The binder covers a mostly helical patch on its target, a DUF4180 domain-containing protein from Bacteroidota. Leucines, alanines, a glycine and a phenylalanine give this surface its nonpolar character, while lysines, serines and acidic residues in the helices and adjoining loops offer polar partners.

Target sequence: MQLIAHRIANKNIAELIISKEIFTTLEDATDLMGDVYYQGFDKLIVYQKNINPSFFDLKTKLAGEILQKFATYKLQLAIVGDFNFDSKSLTDFIYESNKGNLINFKSTLQLALN

The starting design, a 71-residue minibinder: MSEKFKFTREEIEAAVNAAINMPYEEVTEETVREAGEFARKLAEESDDKDAVVLAKLAYYYLKEILEEKKQ

Here is the predicted structure of the unmutated complex.
């Protein structure tokens, strides 16, 4: 696991480079968030390819539980990926999420850093 | 109560938690509609965009459960 630091517009942004799956459980995600928080980062960038697919299945509650923790830590999340999903509810959530800062869905690292 | 309805972050998070933990039998057309109206009203009235995202997530979760029940 490696956190690459980016300092942009007075934000400390961590880009996660990892070879294993993340967000498999709330506990796993909370451990990661704690590590990111204590290192002084304001935003975490992760890649869709590393995320447990259940995160993108709204019925599992995994996204809801994890994002509430991000909000508690006042830590922003950006996911880099293609986001080609069949669920209308998930597609609508992605659209609405990009209007805020808690969680964003971006196609490139450069877009996620902004 | 004031004539303007404002929700604190704590109140919104409590509503989100209640929706996510709603018993399966209580997920109905009416309760999902109420969750949708709550999220819509928040989006119109609240300056806390992150709380709005959480409320929207809770609404979309309930919609998925409701659609599953209709099968």
């Amino acid at each position: 696991m490696q956190l690459i630091a980016h300092r942009i517009a007075n934000k400390n942004i961590a880009e996660l480079i990892i070879s294993k799956e993340i967000f498999t459980t709330l506990e796993d995600a909370t451990d990661l968030m704690g590590d990111v928080y204590y290192q002084g980062f304001d935003k975490l960038i992760v890649y869709q390819k590393n995320i447990n697919p259940s995160f993108f299945d709204l019925k599992t509650k995994l996204a809801g539980e994890i994002l509430q923790k991000f909000a508690t830590y006042k830590l922003q999340l950006a996911i880099v990926g293609d986001f080609n999903f069949d669920s209308k509810s998930l597609t609508d959530f992605i659209y609405e999420s990009n209007k805020g800062n808690l969680i964003n869905f971006k196609s490139t690292l450069q877009l996620a850093l902004n | 109560m004031s004539e303007k309805f404002k929700f604190t972050r704590e109140e919104i998070e409590a509503a989100v938690n209640a929706a996510i933990n709603m018993p399966y039998e209580e997920v109905t057309e009416e309760t999902v509609r109420e969750a949708g109206e709550f999220a819509r009203k928040l989006a119109e009235e609240s300056d806390d965009k992150d709380a709005v995202v959480l409320a929207k997530l809770a609404y979309y979760y309930l919609k998925e459960i409701l659609e599953e029940k209709k099968q």

The binder's third helix supplies most of the contacts, with help from Asn17 and Ile20 on its first helix. Every structure and outcome here is inferred by computation, not observed in an experiment. Each candidate adds mutations to the current lead, the best design so far, and is compared with it.

The first candidate combines D50H and Y61Q, both on helix 3, and ranks better. His50 gives up the aspartate's hydrogen bond to the backbone of target Leu102, but still touches that residue and reaches Ala71. Where Tyr61 lay against target Lys59 and Lys61, Gln61 meets Leu58 and Lys61 and hydrogen-bonds to the backbone of Gly64. An amide plausibly suits the backbone that a glycine leaves exposed, though either mutation could explain the gain. Both are carried forward.

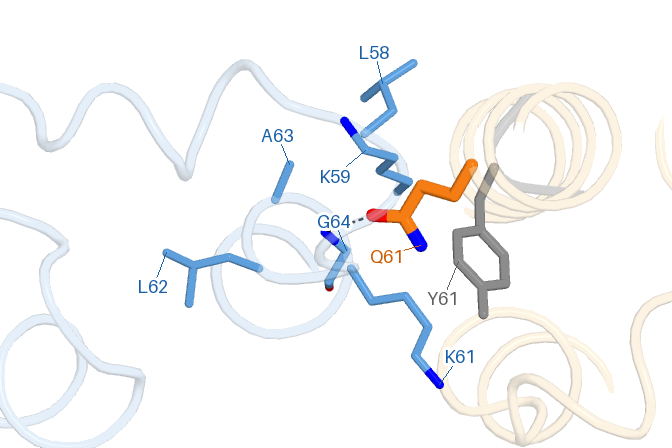
Y61Q beside target Leu58, Lys61 and Gly64, with the old side chain in gray, the new one in orange and target residues in blue. Here and below, any dashes link polar atoms that lie close in one sampled model; the text counts only contacts that most of the models share.

N17V, L57K and Y60N together rank far worse, and the model cannot place the binder reliably. In the current lead, Asn17 hydrogen-bonds to target Gln68, Leu57 rests on target Ala63, Gly64, Leu67 and Phe93, and Tyr60 covers target Ser89, Asp92 and Phe93. A charge in the leucine's nonpolar seat is a likely problem, as is the missing aromatic ring.

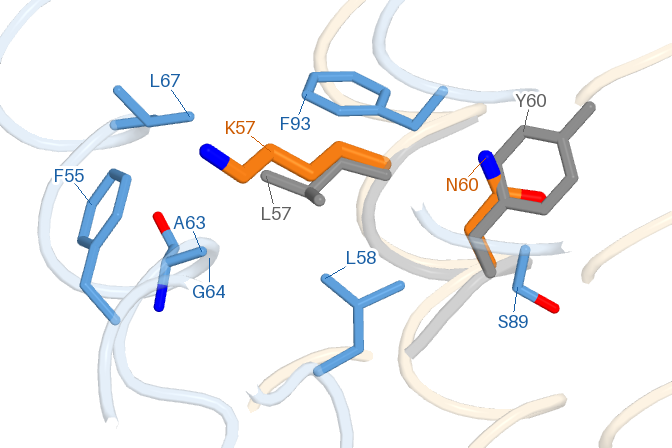
L57K and Y60N, laid onto the earlier design's pose, near target Leu67, Ser89 and Phe93.

Next come K49Y, Q61T and I65W on helix 3, a set predicted to be very harmful. Tyr49, replacing a barely engaged lysine, hydrogen-bonds to the backbone of target Glu96. Trp65 keeps the isoleucine's neighbors and bonds to the backbone of target Lys59. The shorter Thr61, however, touches only target Leu58 and loses the Gly64 bond. New hydrogen bonds do not guarantee a better design.

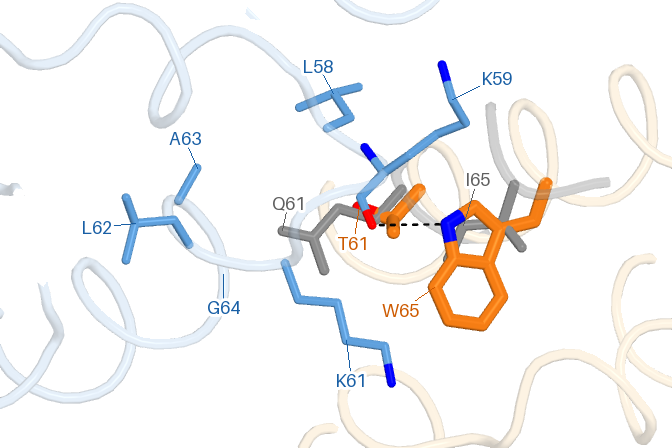
Q61T and I65W alongside target Leu58, Lys59 and Lys61.

With Y60F, Q61R and I65V, the ranking is about the same. Phe60 keeps the tyrosine's partners, suggesting that the ring does the packing. Arg61 trades the bond to target Gly64 for contact with Lys59, and the smaller Val65 lets go of target Lys61. The current lead stays.

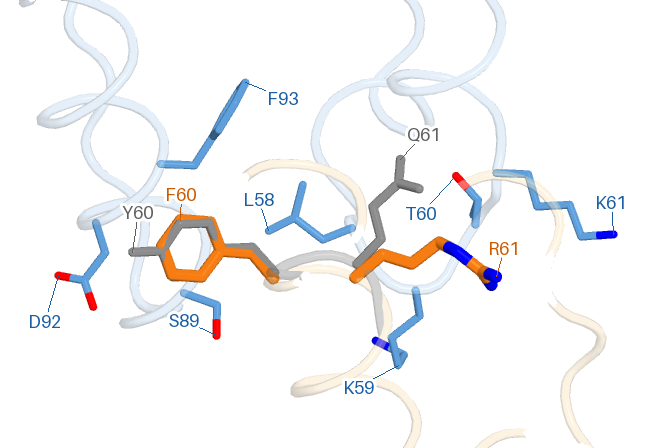
Q61R and Y60F with target Lys59, Lys61, Ser89 and Phe93.

Q61R on its own ranks better. In place of the glutamine's bond to target Gly64, the long arginine lies along target Leu58, Lys59 and Lys61 and hydrogen-bonds to the backbones of Lys59 and Thr60. Backbone carbonyls are good partners for arginine, even among lysines. The comparison also suggests that Y60F, I65V or the pair offset this benefit in the previous candidate. Arg61 joins the current lead.

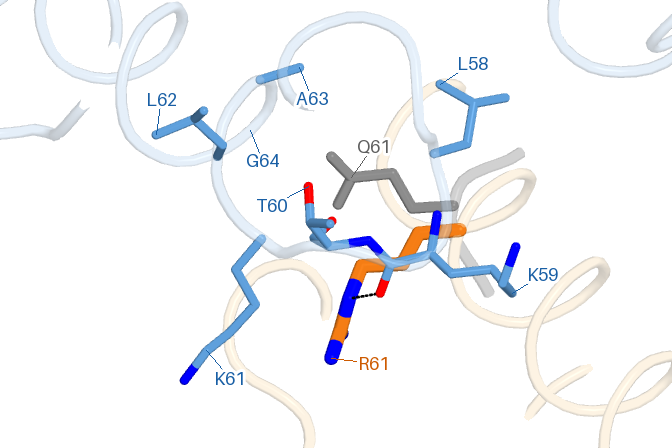
Q61R next to target Leu58, Lys59, Thr60 and Lys61.

On helix 1, I20M is predicted to be harmful. Ile20 touches target Gly64 and Gln68, whereas Met20 keeps only Gly64, although binder Asn17 gains a hydrogen bond to Gln68. In this setting, the flexible methionine may fit the target helix less snugly than the branched isoleucine.

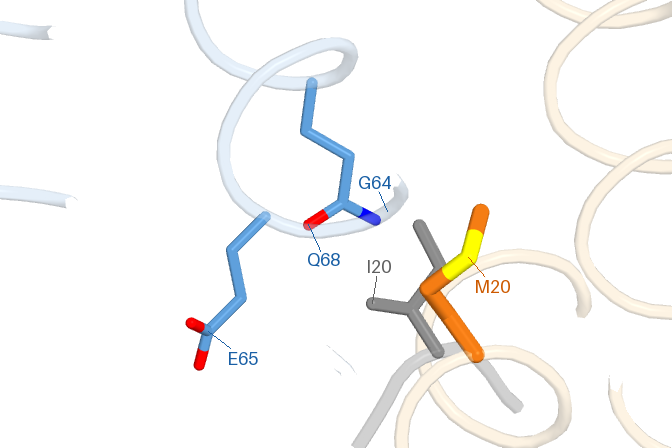
I20M facing target Gly64, Glu65 and Gln68.

A candidate carrying E13R, I20F and R61K ranks worse. Binder position 13 makes no lasting contact either way, and Phe20 touches the same residues as the isoleucine. The clearest loss is at binder position 61, where lysine keeps the charge but drops the backbone bonds to target Lys59 and Thr60. That hints that arginine's hydrogen bonding matters more than its charge.

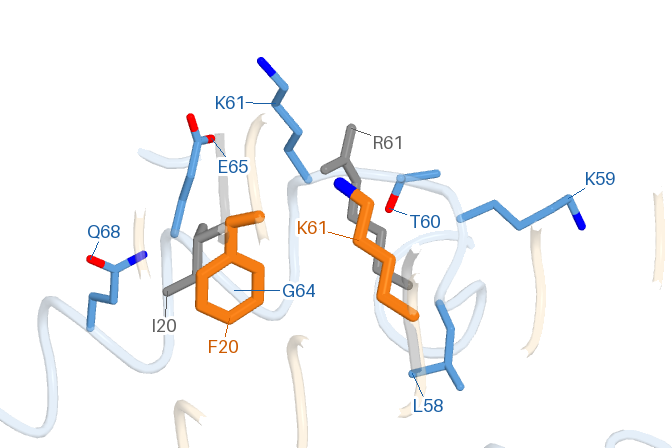
R61K and I20F with target Lys59, Thr60, Gly64 and Gln68.

The single mutation L54F, on helix 3, ranks far worse. Leu54 sits among target Leu67, Gln68 and Leu102, and phenylalanine keeps them all and adds Ala71. Nearby, though, binder His50 loses its hydrogen bond to target Asn101, and binder Val53 leaves target Leu102. The ring is probably too bulky here and disturbs its neighbors.

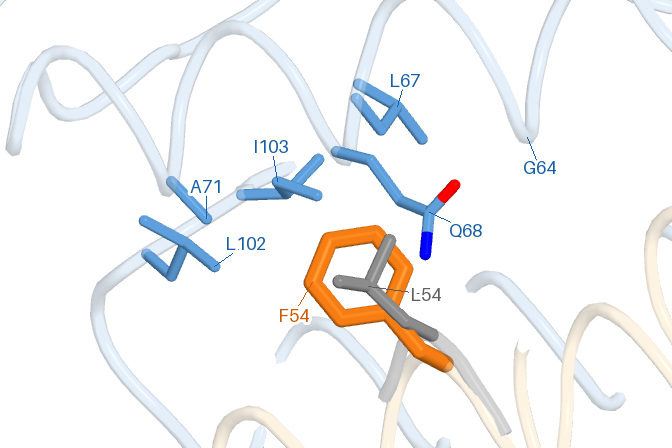
L54F among target Leu67, Gln68, Ala71 and Leu102.

Pairing L57E with E64K is predicted to be very harmful, leaving no dependable model of the complex. The first mutation puts an acid where leucine met target Ala63, Gly64 and Phe93. The second removes a glutamate that hydrogen-bonds to target Ser87 and brings a positive charge toward target Lys59. Either could be responsible.

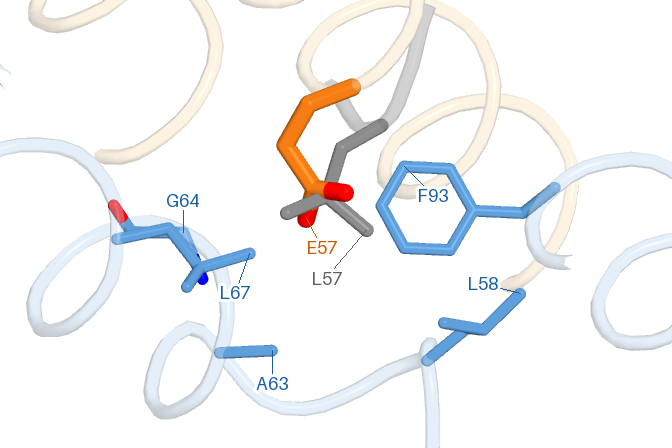
L57E, laid onto the earlier design's pose, near target Ala63, Gly64, Leu67 and Phe93.

N17D, K41R and V53I are predicted to be harmless, but bring no gain and are not kept. Binder position 17 only grazes target Gln68 before and after, and position 41, on helix 2, has no stable contact. Ile53 holds on to target Phe93 while exchanging Leu102 for Ser97, so a slightly larger nonpolar group seems to fit.

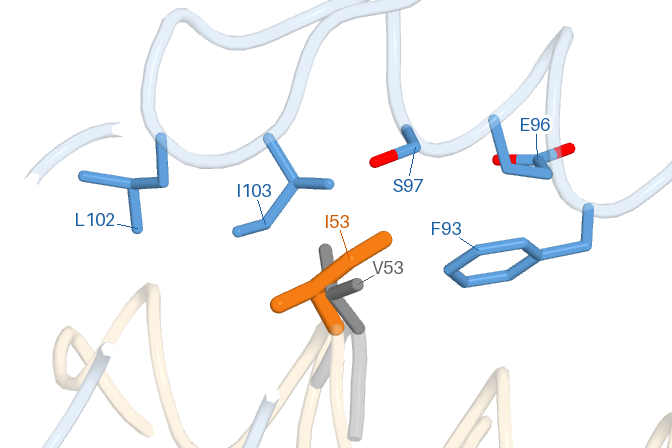
V53I beside target Phe93, Ser97 and Leu102.

The combination of V53A, R61K and E64L ranks far worse, and the binder's placement becomes uncertain. Alanine shortens a side chain that reached target Phe93 and Leu102, lysine replaces the backbone-bonding arginine, and leucine cannot make the glutamate's hydrogen bond to target Ser87. Their separate costs are unknown.

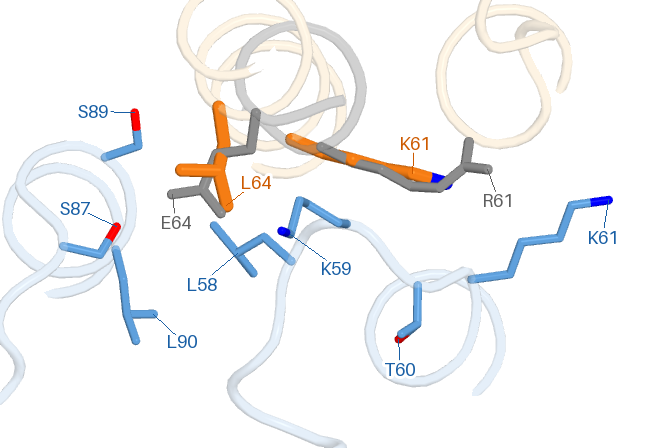
E64L and R61K with target Leu58, Lys59, Ser87 and Ser89.

Together, I20M, K56F and R61Q rank better. Met20 touches both target Gly64 and Gln68 this time, as the isoleucine did. Phe56, on helix 3, gives up the lysine's salt bridge to target Glu96 but still lies against it. Gln61 exchanges the arginine's backbone bonds for the one to target Gly64, while binder Asn17 bonds to target Gln68 and the backbone of binder Met22 to target Lys61. Since Met20 and Gln61 each lost an earlier direct comparison, the gain may come from Phe56 or from how the side chains fit together. All three are carried forward.

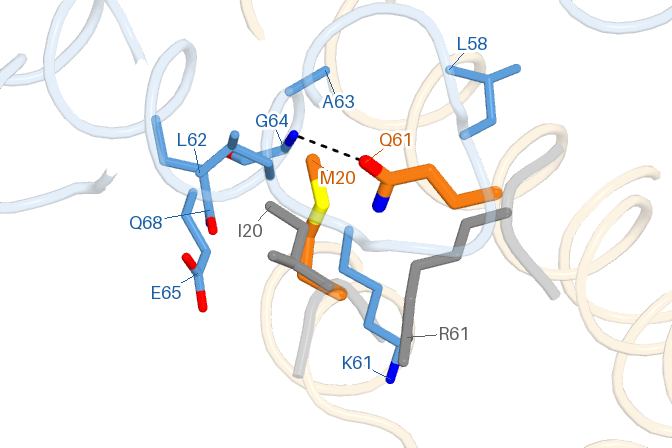
R61Q and I20M near target Leu58, Lys61, Gly64 and Gln68.

Adding F5E, V53I and L57E is predicted to be very harmful. Binder position 5, in a loop, stays out of steady contact, and Ile53 adds target Leu102 to the valine's partners. Glu57 hydrogen-bonds to the backbone of target Gly64, but binder Gln61 loses its own bond there, and the leucine's contacts with target Ala63 and Leu67 vanish. Burying an acid is the likeliest cost, though losing Phe5 could affect the binder's fold.

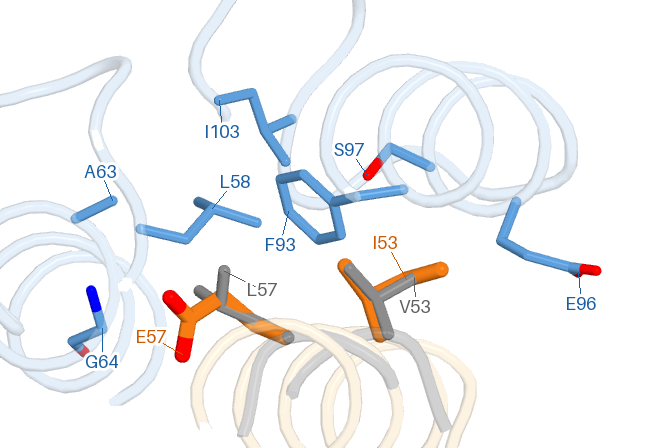
L57E and V53I with target Ala63, Gly64, Phe93 and Ser97.

K63L with E64W ranks far worse and yields no trustworthy binding pose. Binder Lys63 only brushed target Ser89, so suspicion falls mainly on the loss of binder Glu64, which fits among target Leu58, Lys59 and Ser89 and bonds to Ser87. A large indole is probably a poor substitute for that carboxylate.

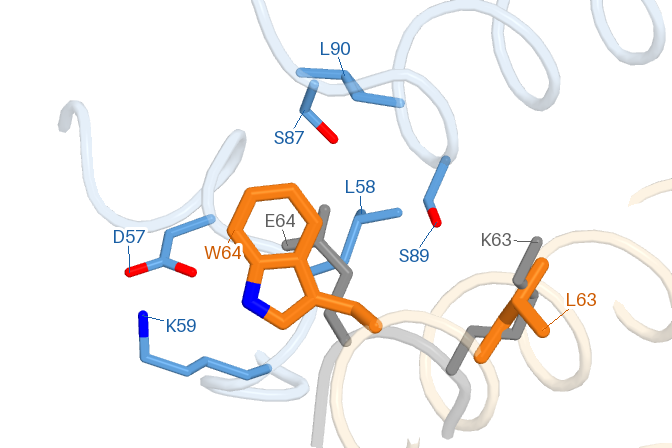
E64W and K63L beside target Leu58, Lys59, Ser87 and Ser89.

H50Q and F56Y leave the ranking essentially unchanged. Gln50 loses the histidine's bond to target Asn101 but keeps Leu102 and picks up Ala71, and Tyr56 leans on target Glu96 just as phenylalanine does. Both look tolerated, and neither is kept.

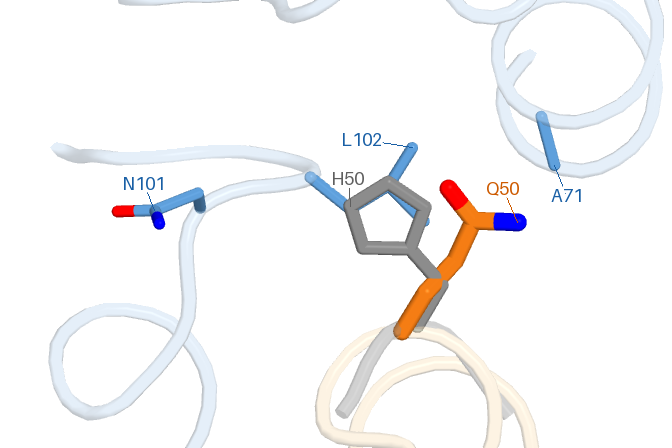
H50Q with target Ala71, Asn101 and Leu102.

The candidate with N17K, K49Y and L57V ranks worse. Lys17 loses the asparagine's hydrogen bond to target Gln68, while Tyr49 settles against target Gly100, which the lysine hardly reached. Val57 retains all the leucine's partners but, being shorter, may fill the space less well. That or the lost bond could explain the drop.

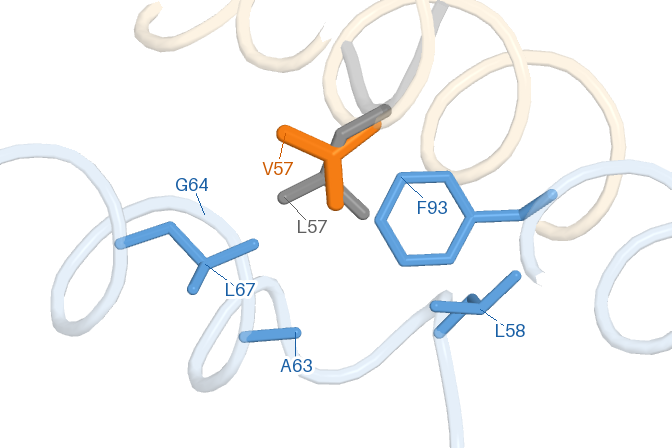
L57V among target Ala63, Gly64, Leu67 and Phe93.

Q61R, now made alongside Met20 and Phe56, is predicted to be harmful. Arginine gives up the glutamine's bond to target Gly64 and bonds to the backbone of Lys59, but this time not to Thr60, and its charge sits close to that of target Lys61. Binder Met22 and Ile65 also lose their hold on that lysine. The same mutation helped earlier, so its value appears to depend on the surrounding side chains.

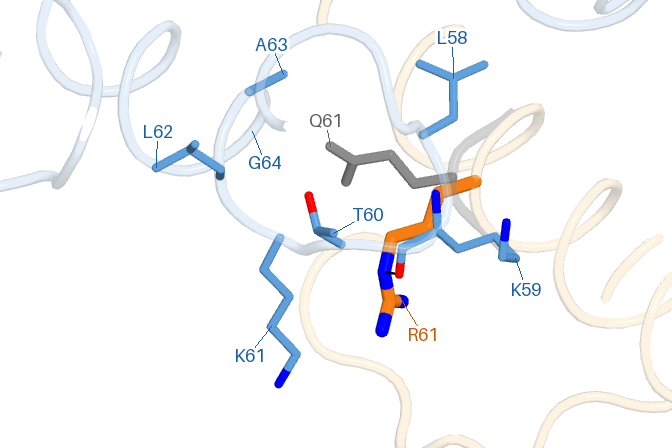
Q61R beside target Lys59, Thr60, Lys61 and Gly64.

H50K plus E68R is predicted to be harmless, ranking level with the current lead, which stays. Like the histidine, Lys50 touches target Leu102 and bonds to Asn101, now to its backbone as well. Arg68, late in helix 3, keeps the glutamate's contact with target Lys59 despite the like charge. Each may be neutral, or their effects may cancel.

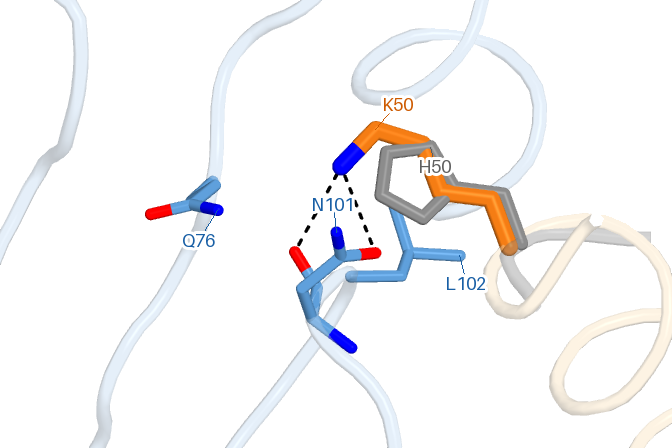
H50K near target Gln76, Asn101 and Leu102.

The best design overall comes from the candidate that combined I20M, K56F and R61Q. It differs from the starting design by I20M, D50H, K56F and Y61Q, ranks far better than it, and has a confidently predicted interface.

Final sequence: MSEKFKFTREEIEAAVNAAMNMPYEEVTEETVREAGEFARKLAEESDDKHAVVLAFLAYYQLKEILEEKKQ

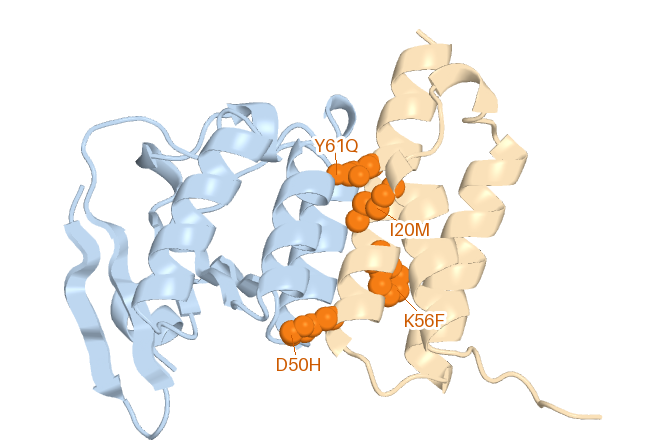
The whole final complex, with the target in pale blue, the binder in pale orange and the side chains that differ from the start as orange spheres.

Against this target, the predictions favor a helix with a closely fitted nonpolar center: binder Val53, Leu54 and Leu57 over target Leu67, Phe93 and Leu102, and an aromatic ring at binder position 60. Position 53 seems to accept isoleucine, but phenylalanine at 54 is very harmful by itself, and every candidate with a charge at 57 ranks far worse.

Around that center, they favor well-placed hydrogen bonds. Binder Glu64 reaches target Ser87, and no candidate replacing it keeps a reliable pose, although changes at 64, like those at 57, always come with other mutations. Binder position 61 does best with a long polar side chain that reaches the target backbone: glutamine alongside Met20 and Phe56, arginine alongside Ile20 and Lys56. The binder's edges look more forgiving, with histidine, glutamine or lysine at 50 and phenylalanine or tyrosine at 56. The predictions argue against crowding or charging the center, giving up Glu64, and assuming that a mutation will behave the same way once the residues around it change.